# Designing a minibinder against a Streptomyces acyl carrier protein

A serine at the start of a helix marks this site on an acyl carrier protein from an unclassified Streptomyces. Nearby lie exposed nonpolar side chains and several basic ones. The binder is a 94-residue protein with three helices.

Target sequence, possibly one domain of the protein: MTETQDTHHLTAAELRPLIRKVWEEVLQYGDFTDDDRFFSLPGGNSLTAVQVMVVLGRETGSKLPMRLIIRHKSVAELAAAIAEQAGR

Starting binder: SEEEEEELEKEFEKDIKEMKKFAKNFKKQVKGLSKEERAAEKAFYEAYRDNAKEELREEEKELKKEPSLELKAYIFFLRVAILFFDELIKALSQ

Predicted complex (target, then binder):
Amino acid sequence: MTETQDTHHLTAAELRPLIRKVWEEVLQYGDFTDDDRFFSLPGGNSLTAVQVMVVLGRETGSKLPMRLIIRHKSVAELAAAIAEQAGR
Amino acid sequence: SEEEEEELEKEFEKDIKEMKKFAKNFKKQVKGLSKEERAAEKAFYEAYRDNAKEELREEEKELKKEPSLELKAYIFFLRVAILFFDELIKALSQ
Repeated sequence: MTETQDTHHLTAAELRPLIRKVWEEVLQYGDFTDDDRFFSLPGGNSLTAVQVMVVLGRETGSKLPMRLIIRHKSVAELAAAIAEQAGR
Repeated sequence: SEEEEEELEKEFEKDIKEMKKFAKNFKKQVKGLSKEERAAEKAFYEAYRDNAKEELREEEKELKKEPSLELKAYIFFLRVAILFFDELIKALSQ
């Protein structure tokens, strides 16, 4: 019944809950909004940022550029950036 | 500023300490992987590390041409990423 999903075409809105889940798992902390900045959260640092980008790459099925989380520091911003990477 | 650069260096050293803790735990976690699973994971992290190394070389050249705090911070980030991937690859090569 379930076909192989193409996560490369997830919208920014679909990516937000995925990114939130990944941030919560990596940081072991979930009390934040989509506008809070990763590096201002407990546990947010270069090491956890790398882990986030690797996990997101696995979940979306593509190797995501590490610079995305440096340039797009909130869940909302990162979701938009990843959606653009998958598109044209 | 010199104060901002010192803060970046302190943050980098803190990240290295956290990475050593992570590597110890990761080594334990991968003991349960099959030889094939370890090979697949190793190749995955090697690809990330090789990309990061290539980018680091380019960014270090750019830093020498036009120094900036933002670029220095990104270079530190890349060095953390490379060390992280190297530790994971080493653990998977047992």

All structures and outcomes here are a model's predictions, plausible but untested by experiment. Each design makes replacements in the binder and is compared with the incumbent, the best design so far.

## 1. Position 80

Changing valine 80 to tryptophan reduces predicted binding. The valine, on the third helix, rests against target Ser46, and the indole extends to Leu47 and Val50. Binder Phe22 gains target Leu47, but binder Met19, Ala81 and Phe84 lose contact with target Leu47, Val50 and Gln51, respectively. The larger ring probably displaces its neighbors.

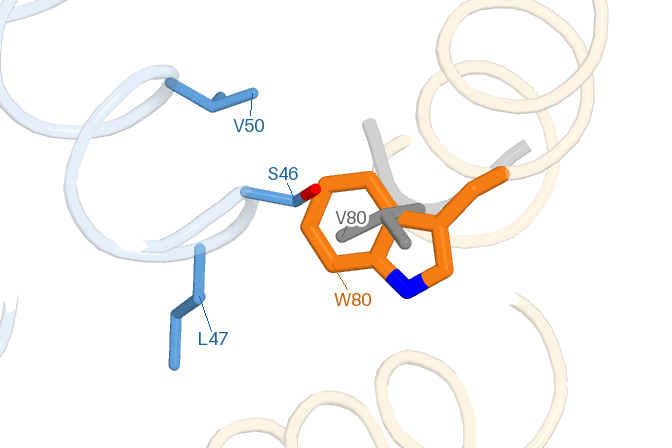
Valine 80 to tryptophan beside target Ser46, Leu47 and Val50, with the old side chain gray, the new one orange and target residues blue. Each close-up shows one of several predicted models, with close polar atoms joined by dashes; the text goes by what most predictions agree on, which may be fewer bonds.

## 2. Positions 18 and 44

Glutamate 18 to leucine, together with phenylalanine 44 to glutamate, is favored by the calculation. On the first helix, position 18 only grazes target Leu47 before and after, with the leucine also brushing Asn45. On the second, Glu44 gives up the ring's packing against target Val54 but keeps Arg58 and forms a salt bridge with it. Charge pairing is a plausible benefit, although neither replacement is tested alone. Both enter the incumbent.

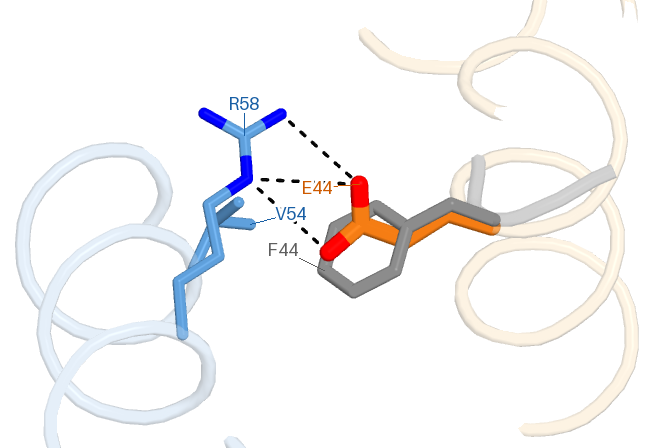
Phenylalanine 44 to glutamate, with target Val54 and Arg58.

## 3. Positions 47 and 77

With alanine 47 to phenylalanine and phenylalanine 77 to serine, the predicted effect is strongly negative. The new ring on the second helix leans on target Lys63, which alanine scarcely reached. On the third helix, Phe77 covered target Ser46, Val50, Met66 and Ile70, whereas serine offers only a hydrogen bond to Ser46. Uncovering that largely nonpolar patch is the likely cost, but the replacements cannot be separated.

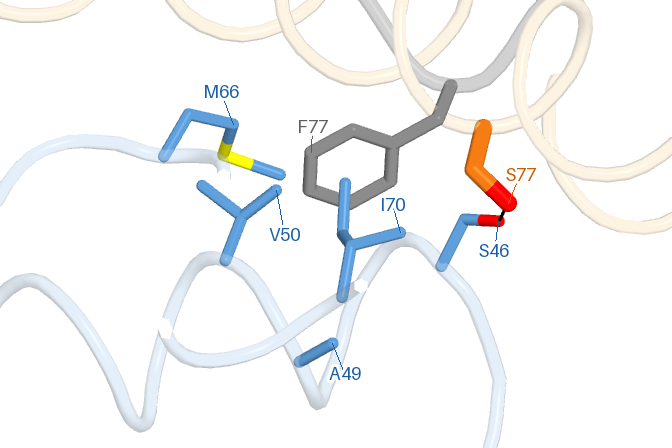
Phenylalanine 77 to serine, with target Ser46, Ala49, Val50, Met66 and Ile70.

## 4. Position 19

Predicted binding is improved by methionine 19 to isoleucine. Both side chains pack against target Leu47 from the first helix, and binder Asp15 loses its hydrogen bond to target Ser46, so the contacts do not explain the gain. Perhaps the less flexible, branched side chain fits the leucine better. Ile19 is carried forward.

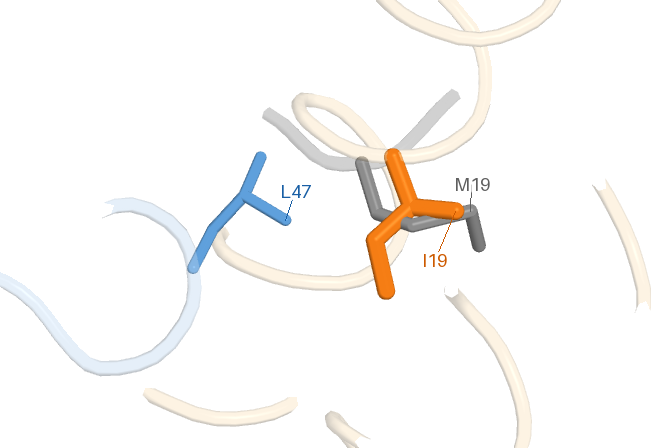
Methionine 19 to isoleucine, with target Leu47.

## 5. Position 15

Aspartate 15 to asparagine leaves predicted binding essentially unchanged. In the incumbent, this first-helix aspartate only skims target Asn45, Ser46 and Leu47. The amide settles against Asn45 and hydrogen bonds to the Leu47 backbone, while binder Val80 and Ala81 pick up target Leu47 and Val50. These additions bring no clear advantage, and Asp15 stays.

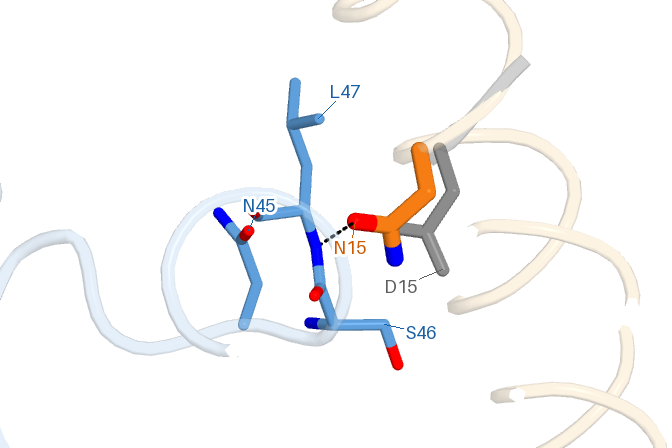
Aspartate 15 to asparagine, with target Asn45, Ser46 and Leu47.

## 6. Position 52

The calculation is indifferent to alanine 52 to serine. The second-helix alanine has no lasting target contact, and serine just reaches Met66. Elsewhere, binder Glu59 pairs with target Arg67 and binder Phe85 meets target Met66. A small hydroxyl at this margin seems tolerable, but the incumbent stands.

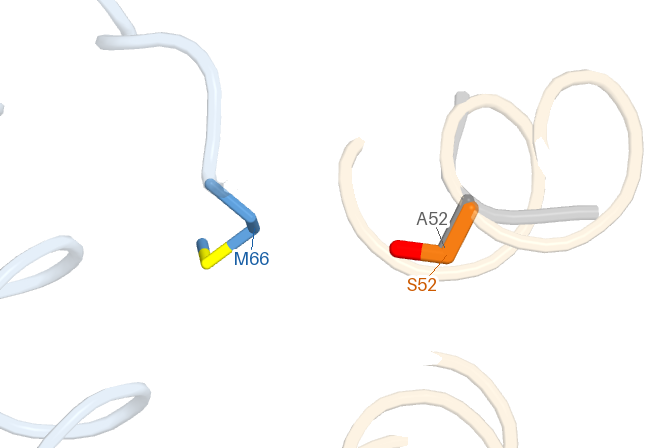
Alanine 52 to serine, with target Met66.

## 7. Positions 77 and 85

Combining phenylalanine 77 to asparagine with phenylalanine 85 to methionine greatly reduces predicted binding. Asn77 hydrogen bonds to target Ser46 and touches Ile70, but abandons Val50 and Met66. Farther along the third helix, Met85 keeps target Val50 and loses Val54. Binder Tyr45 also loses a hydrogen bond to target Arg58. The blame cannot be divided, though a polar residue at 77 again accompanies a large loss.

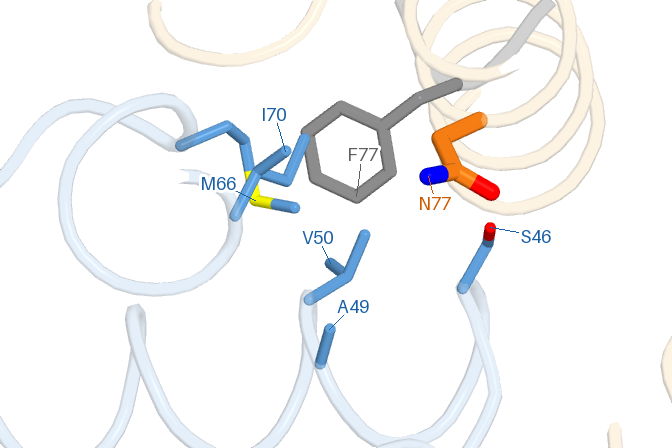
Phenylalanine 77 to asparagine, with target Ser46, Ala49, Val50, Met66 and Ile70.

## 8. Position 33

Leucine 33 to methionine has no appreciable predicted effect. This binder loop position makes no persistent target contact with either side chain, so a conservative exchange presumably goes unnoticed at the interface. Leu33 remains.

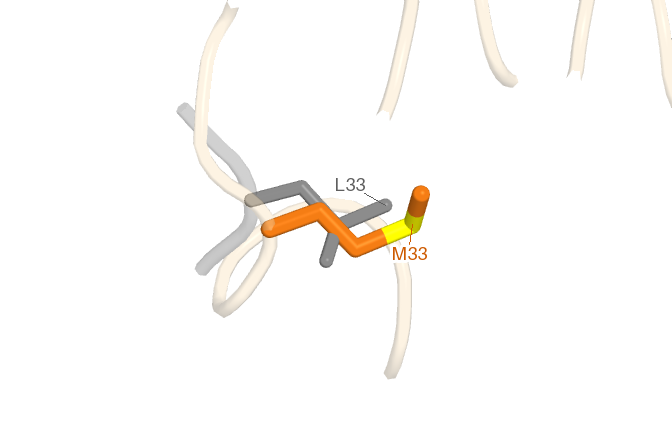
Leucine 33 to methionine, with no target residue near enough to draw.

## 9. Position 74

For tyrosine 74 to threonine, the predicted effect is positive. The third-helix tyrosine lay against target Arg67 and Ile70. Threonine keeps Ile70, leaves Arg67 and hydrogen bonds to Arg71, a role suited to its methyl and hydroxyl groups.

Binder Asp15 regains its hydrogen bond to target Ser46, and binder Leu18 and Glu55 pack against target Leu47 and Pro65, respectively. The salt bridge from binder Glu41 to target Arg58 disappears. The smaller residue may let the whole interface seat better. This design becomes the incumbent.

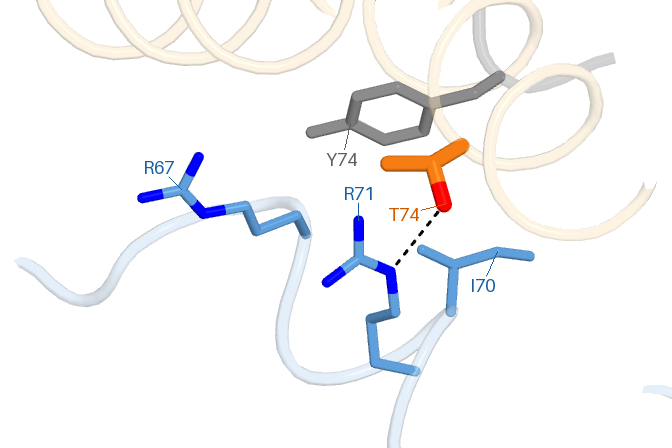
Tyrosine 74 to threonine, with target Arg67, Ile70 and Arg71.

## 10. Positions 58 and 73

Predicted binding is about the same after glutamate 58 to aspartate and alanine 73 to aspartate. The shorter acid on the second helix loses its salt bridge to target Arg67, as does binder Glu59. On the third helix, Asp73 reaches target Ile70, where alanine had no regular contact, and binder Thr74 packs against target Arg71. Gains and losses may cancel, and neither replacement is kept.

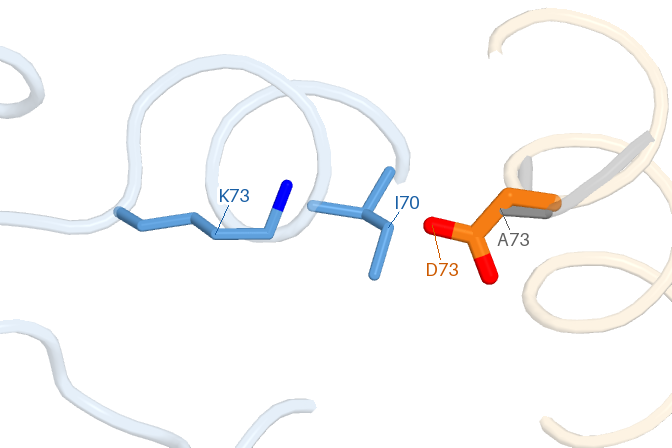
Alanine 73 to aspartate, with target Ile70 and Lys73.

## 11. Position 77

Phenylalanine 77 to tryptophan is disfavored by the calculation. Both rings touch target Ser46, Ala49, Val50, Met66, Ile69 and Ile70. With tryptophan, however, binder Glu55 loses its salt bridge to target Arg67, and binder Val80 and Phe84 lose target Ser46 and Gln51. Phenylalanine appears to fill this spot already, so extra bulk may pry surrounding contacts apart.

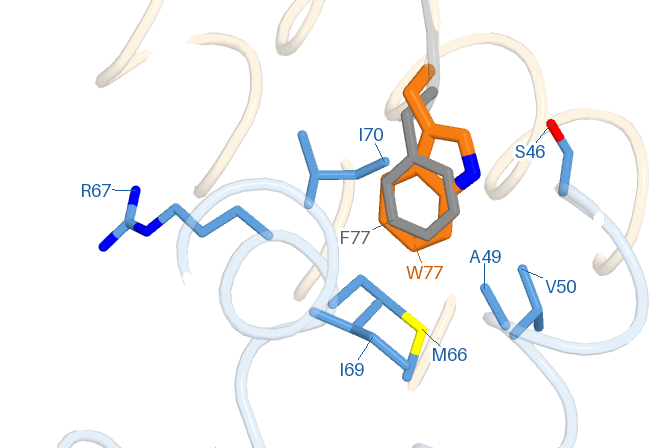
Phenylalanine 77 to tryptophan, with target Ser46, Ala49, Val50, Met66, Arg67, Ile69 and Ile70.

## 12. Position 47

Alanine 47 to glycine makes little difference to predicted binding. The methyl group now rests on target Lys63, and removing it leaves only a glancing contact. That packing seems to contribute little, and the incumbent retains alanine.

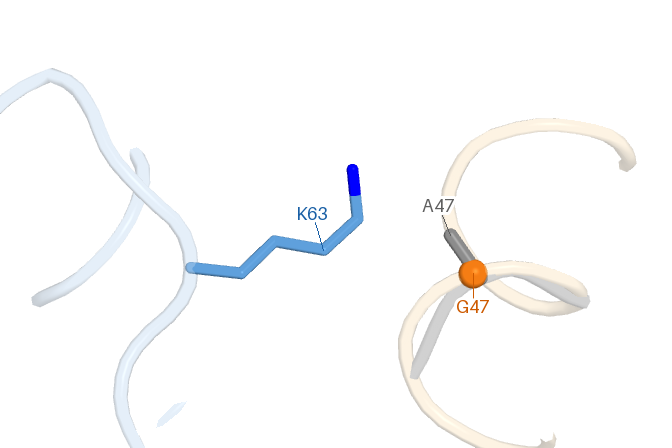
Alanine 47 to glycine, with target Lys63.

## 13. Position 48

Tyrosine 48 to leucine is neutral in the calculation. From the second helix, tyrosine spans target Val54, Lys63 and Met66, while leucine holds only Val54. Binder Leu18 and Ile19 lose target Leu47, but binder Phe77 and Ala81 gain target Arg67 and Val50. A smaller nonpolar residue apparently suffices, perhaps through this repacking. Tyr48 stays.

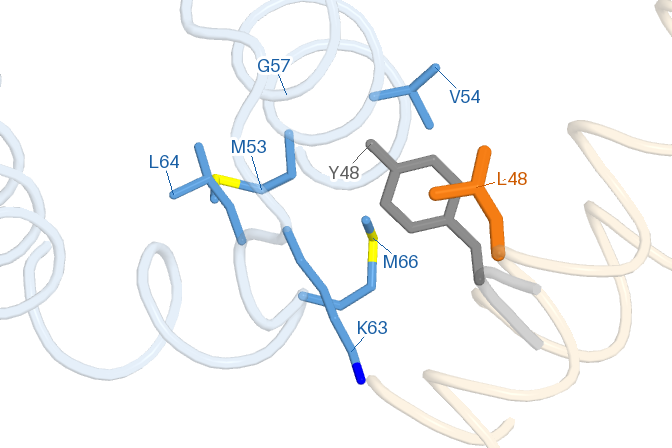
Tyrosine 48 to leucine, with target Met53, Val54, Gly57, Lys63, Leu64 and Met66.

## 14. Position 55

With glutamate 55 to aspartate, predicted binding barely moves. The second-helix glutamate packs along target Pro65, Met66 and Arg67, hydrogen bonds to the backbone of the latter two, and pairs with the arginine's charge. Aspartate keeps only the salt bridge, and binder Glu58 loses its own to that arginine. The charge may be what matters, although no uncharged variant tests this. The incumbent is unchanged.

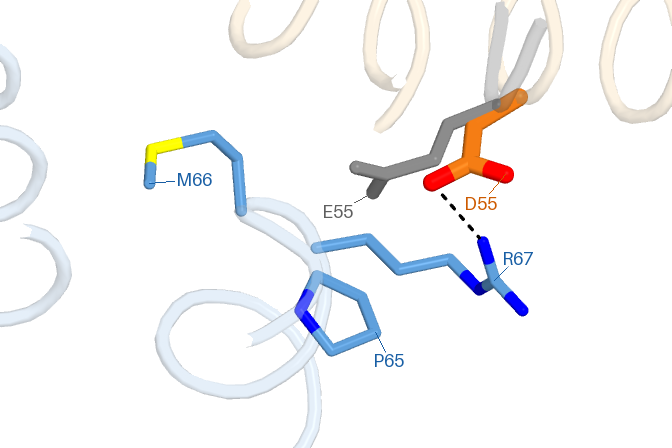
Glutamate 55 to aspartate, with target Pro65, Met66 and Arg67.

## 15. Position 45

The calculation shows no real preference for or against tyrosine 45 to phenylalanine. Either ring on the second helix only brushes target Val54 and Arg58, so the hydroxyl looks dispensable in this incumbent. The replacement is not adopted.

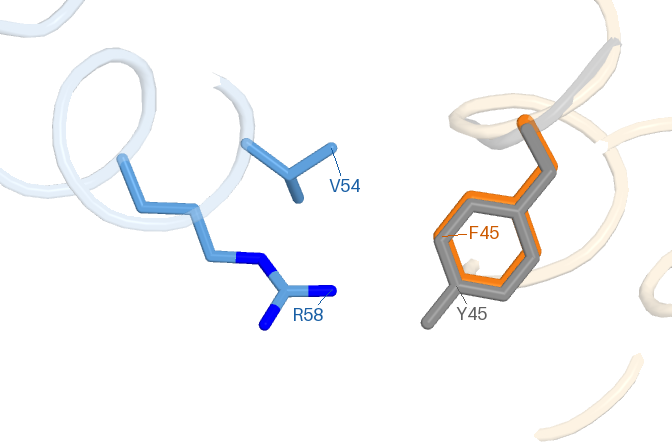
Tyrosine 45 to phenylalanine, with target Val54 and Arg58.

## 16. Positions 48 and 81

Tyrosine 48 to aspartate, paired with alanine 81 to aspartate, is strongly disfavored by the calculation. The binder adopts a different pose, with Asp48 forming a salt bridge to target Lys63 and Asp81 another to target Arg67. Previously, the tyrosine covered target Val54, Lys63 and Met66, and the third-helix alanine sat just beside Val50 and Met66. Burying charges on that nonpolar surface probably makes the old pose unfavorable, though neither replacement is isolated.

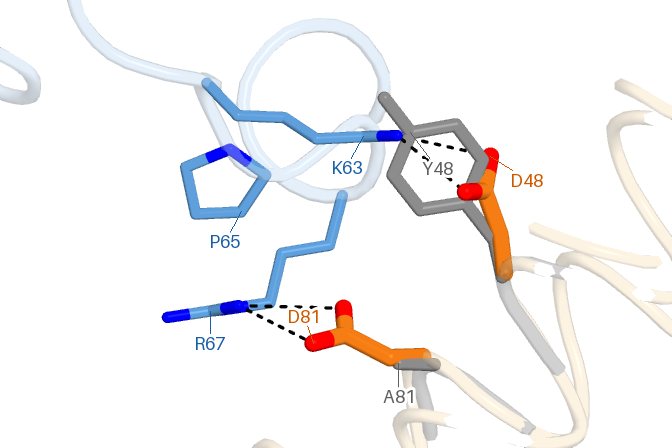
Tyrosine 48 to aspartate and alanine 81 to aspartate, with the old binder overlaid on the new pose and target Lys63, Pro65 and Arg67 drawn.

## What the predictions favor

The best design overall is design 9, which carries glutamate 18 to leucine, methionine 19 to isoleucine, phenylalanine 44 to glutamate and tyrosine 74 to threonine. Its predicted binding is much improved over the start, and its interface is modelled with confidence.

Final binder: SEEEEEELEKEFEKDIKLIKKFAKNFKKQVKGLSKEERAAEKAEYEAYRDNAKEELREEEKELKKEPSLELKATIFFLRVAILFFDELIKALSQ

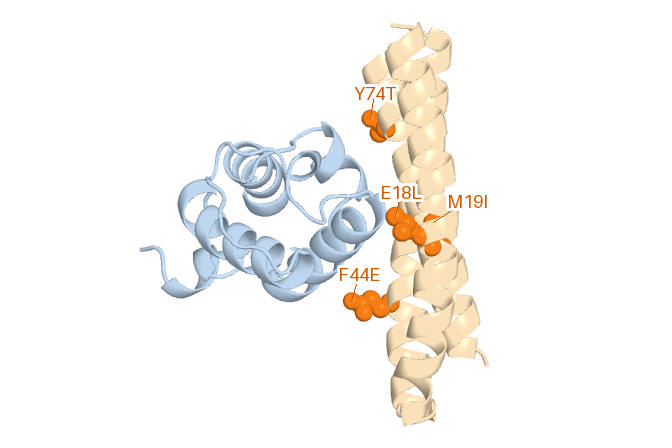
The final complex, with the target pale blue, the binder pale orange and side chains that differ from the start as orange spheres.

The predictions favor a closely fitted nonpolar center. Binder Phe77 covers the patch around target Val50, Met66 and Ile70, and Phe84 and Phe85 extend the cover to target Leu47 and Val54. Binder Leu18 and Ile19 also meet target Leu47, with isoleucine preferred to methionine at 19. Binder position 48 accepts tyrosine or leucine against target Val54.

At the rim, the best design places binder Glu44 opposite target Arg58, and Glu55, Glu58, Glu59 and Glu70 around target Arg67 and Arg71, although not every salt bridge appears necessary. Binder position 74 does better with a small threonine, which reaches target Ile70 and Arg71, than with tyrosine.

The models argue against tryptophan at binder positions 77 and 80. With less certainty, since these replacements come in pairs, they also discourage small polar residues at 77 and acids at 48 and 81. In these designs, a new hydrogen bond or salt bridge does not make up for disrupting the nonpolar center.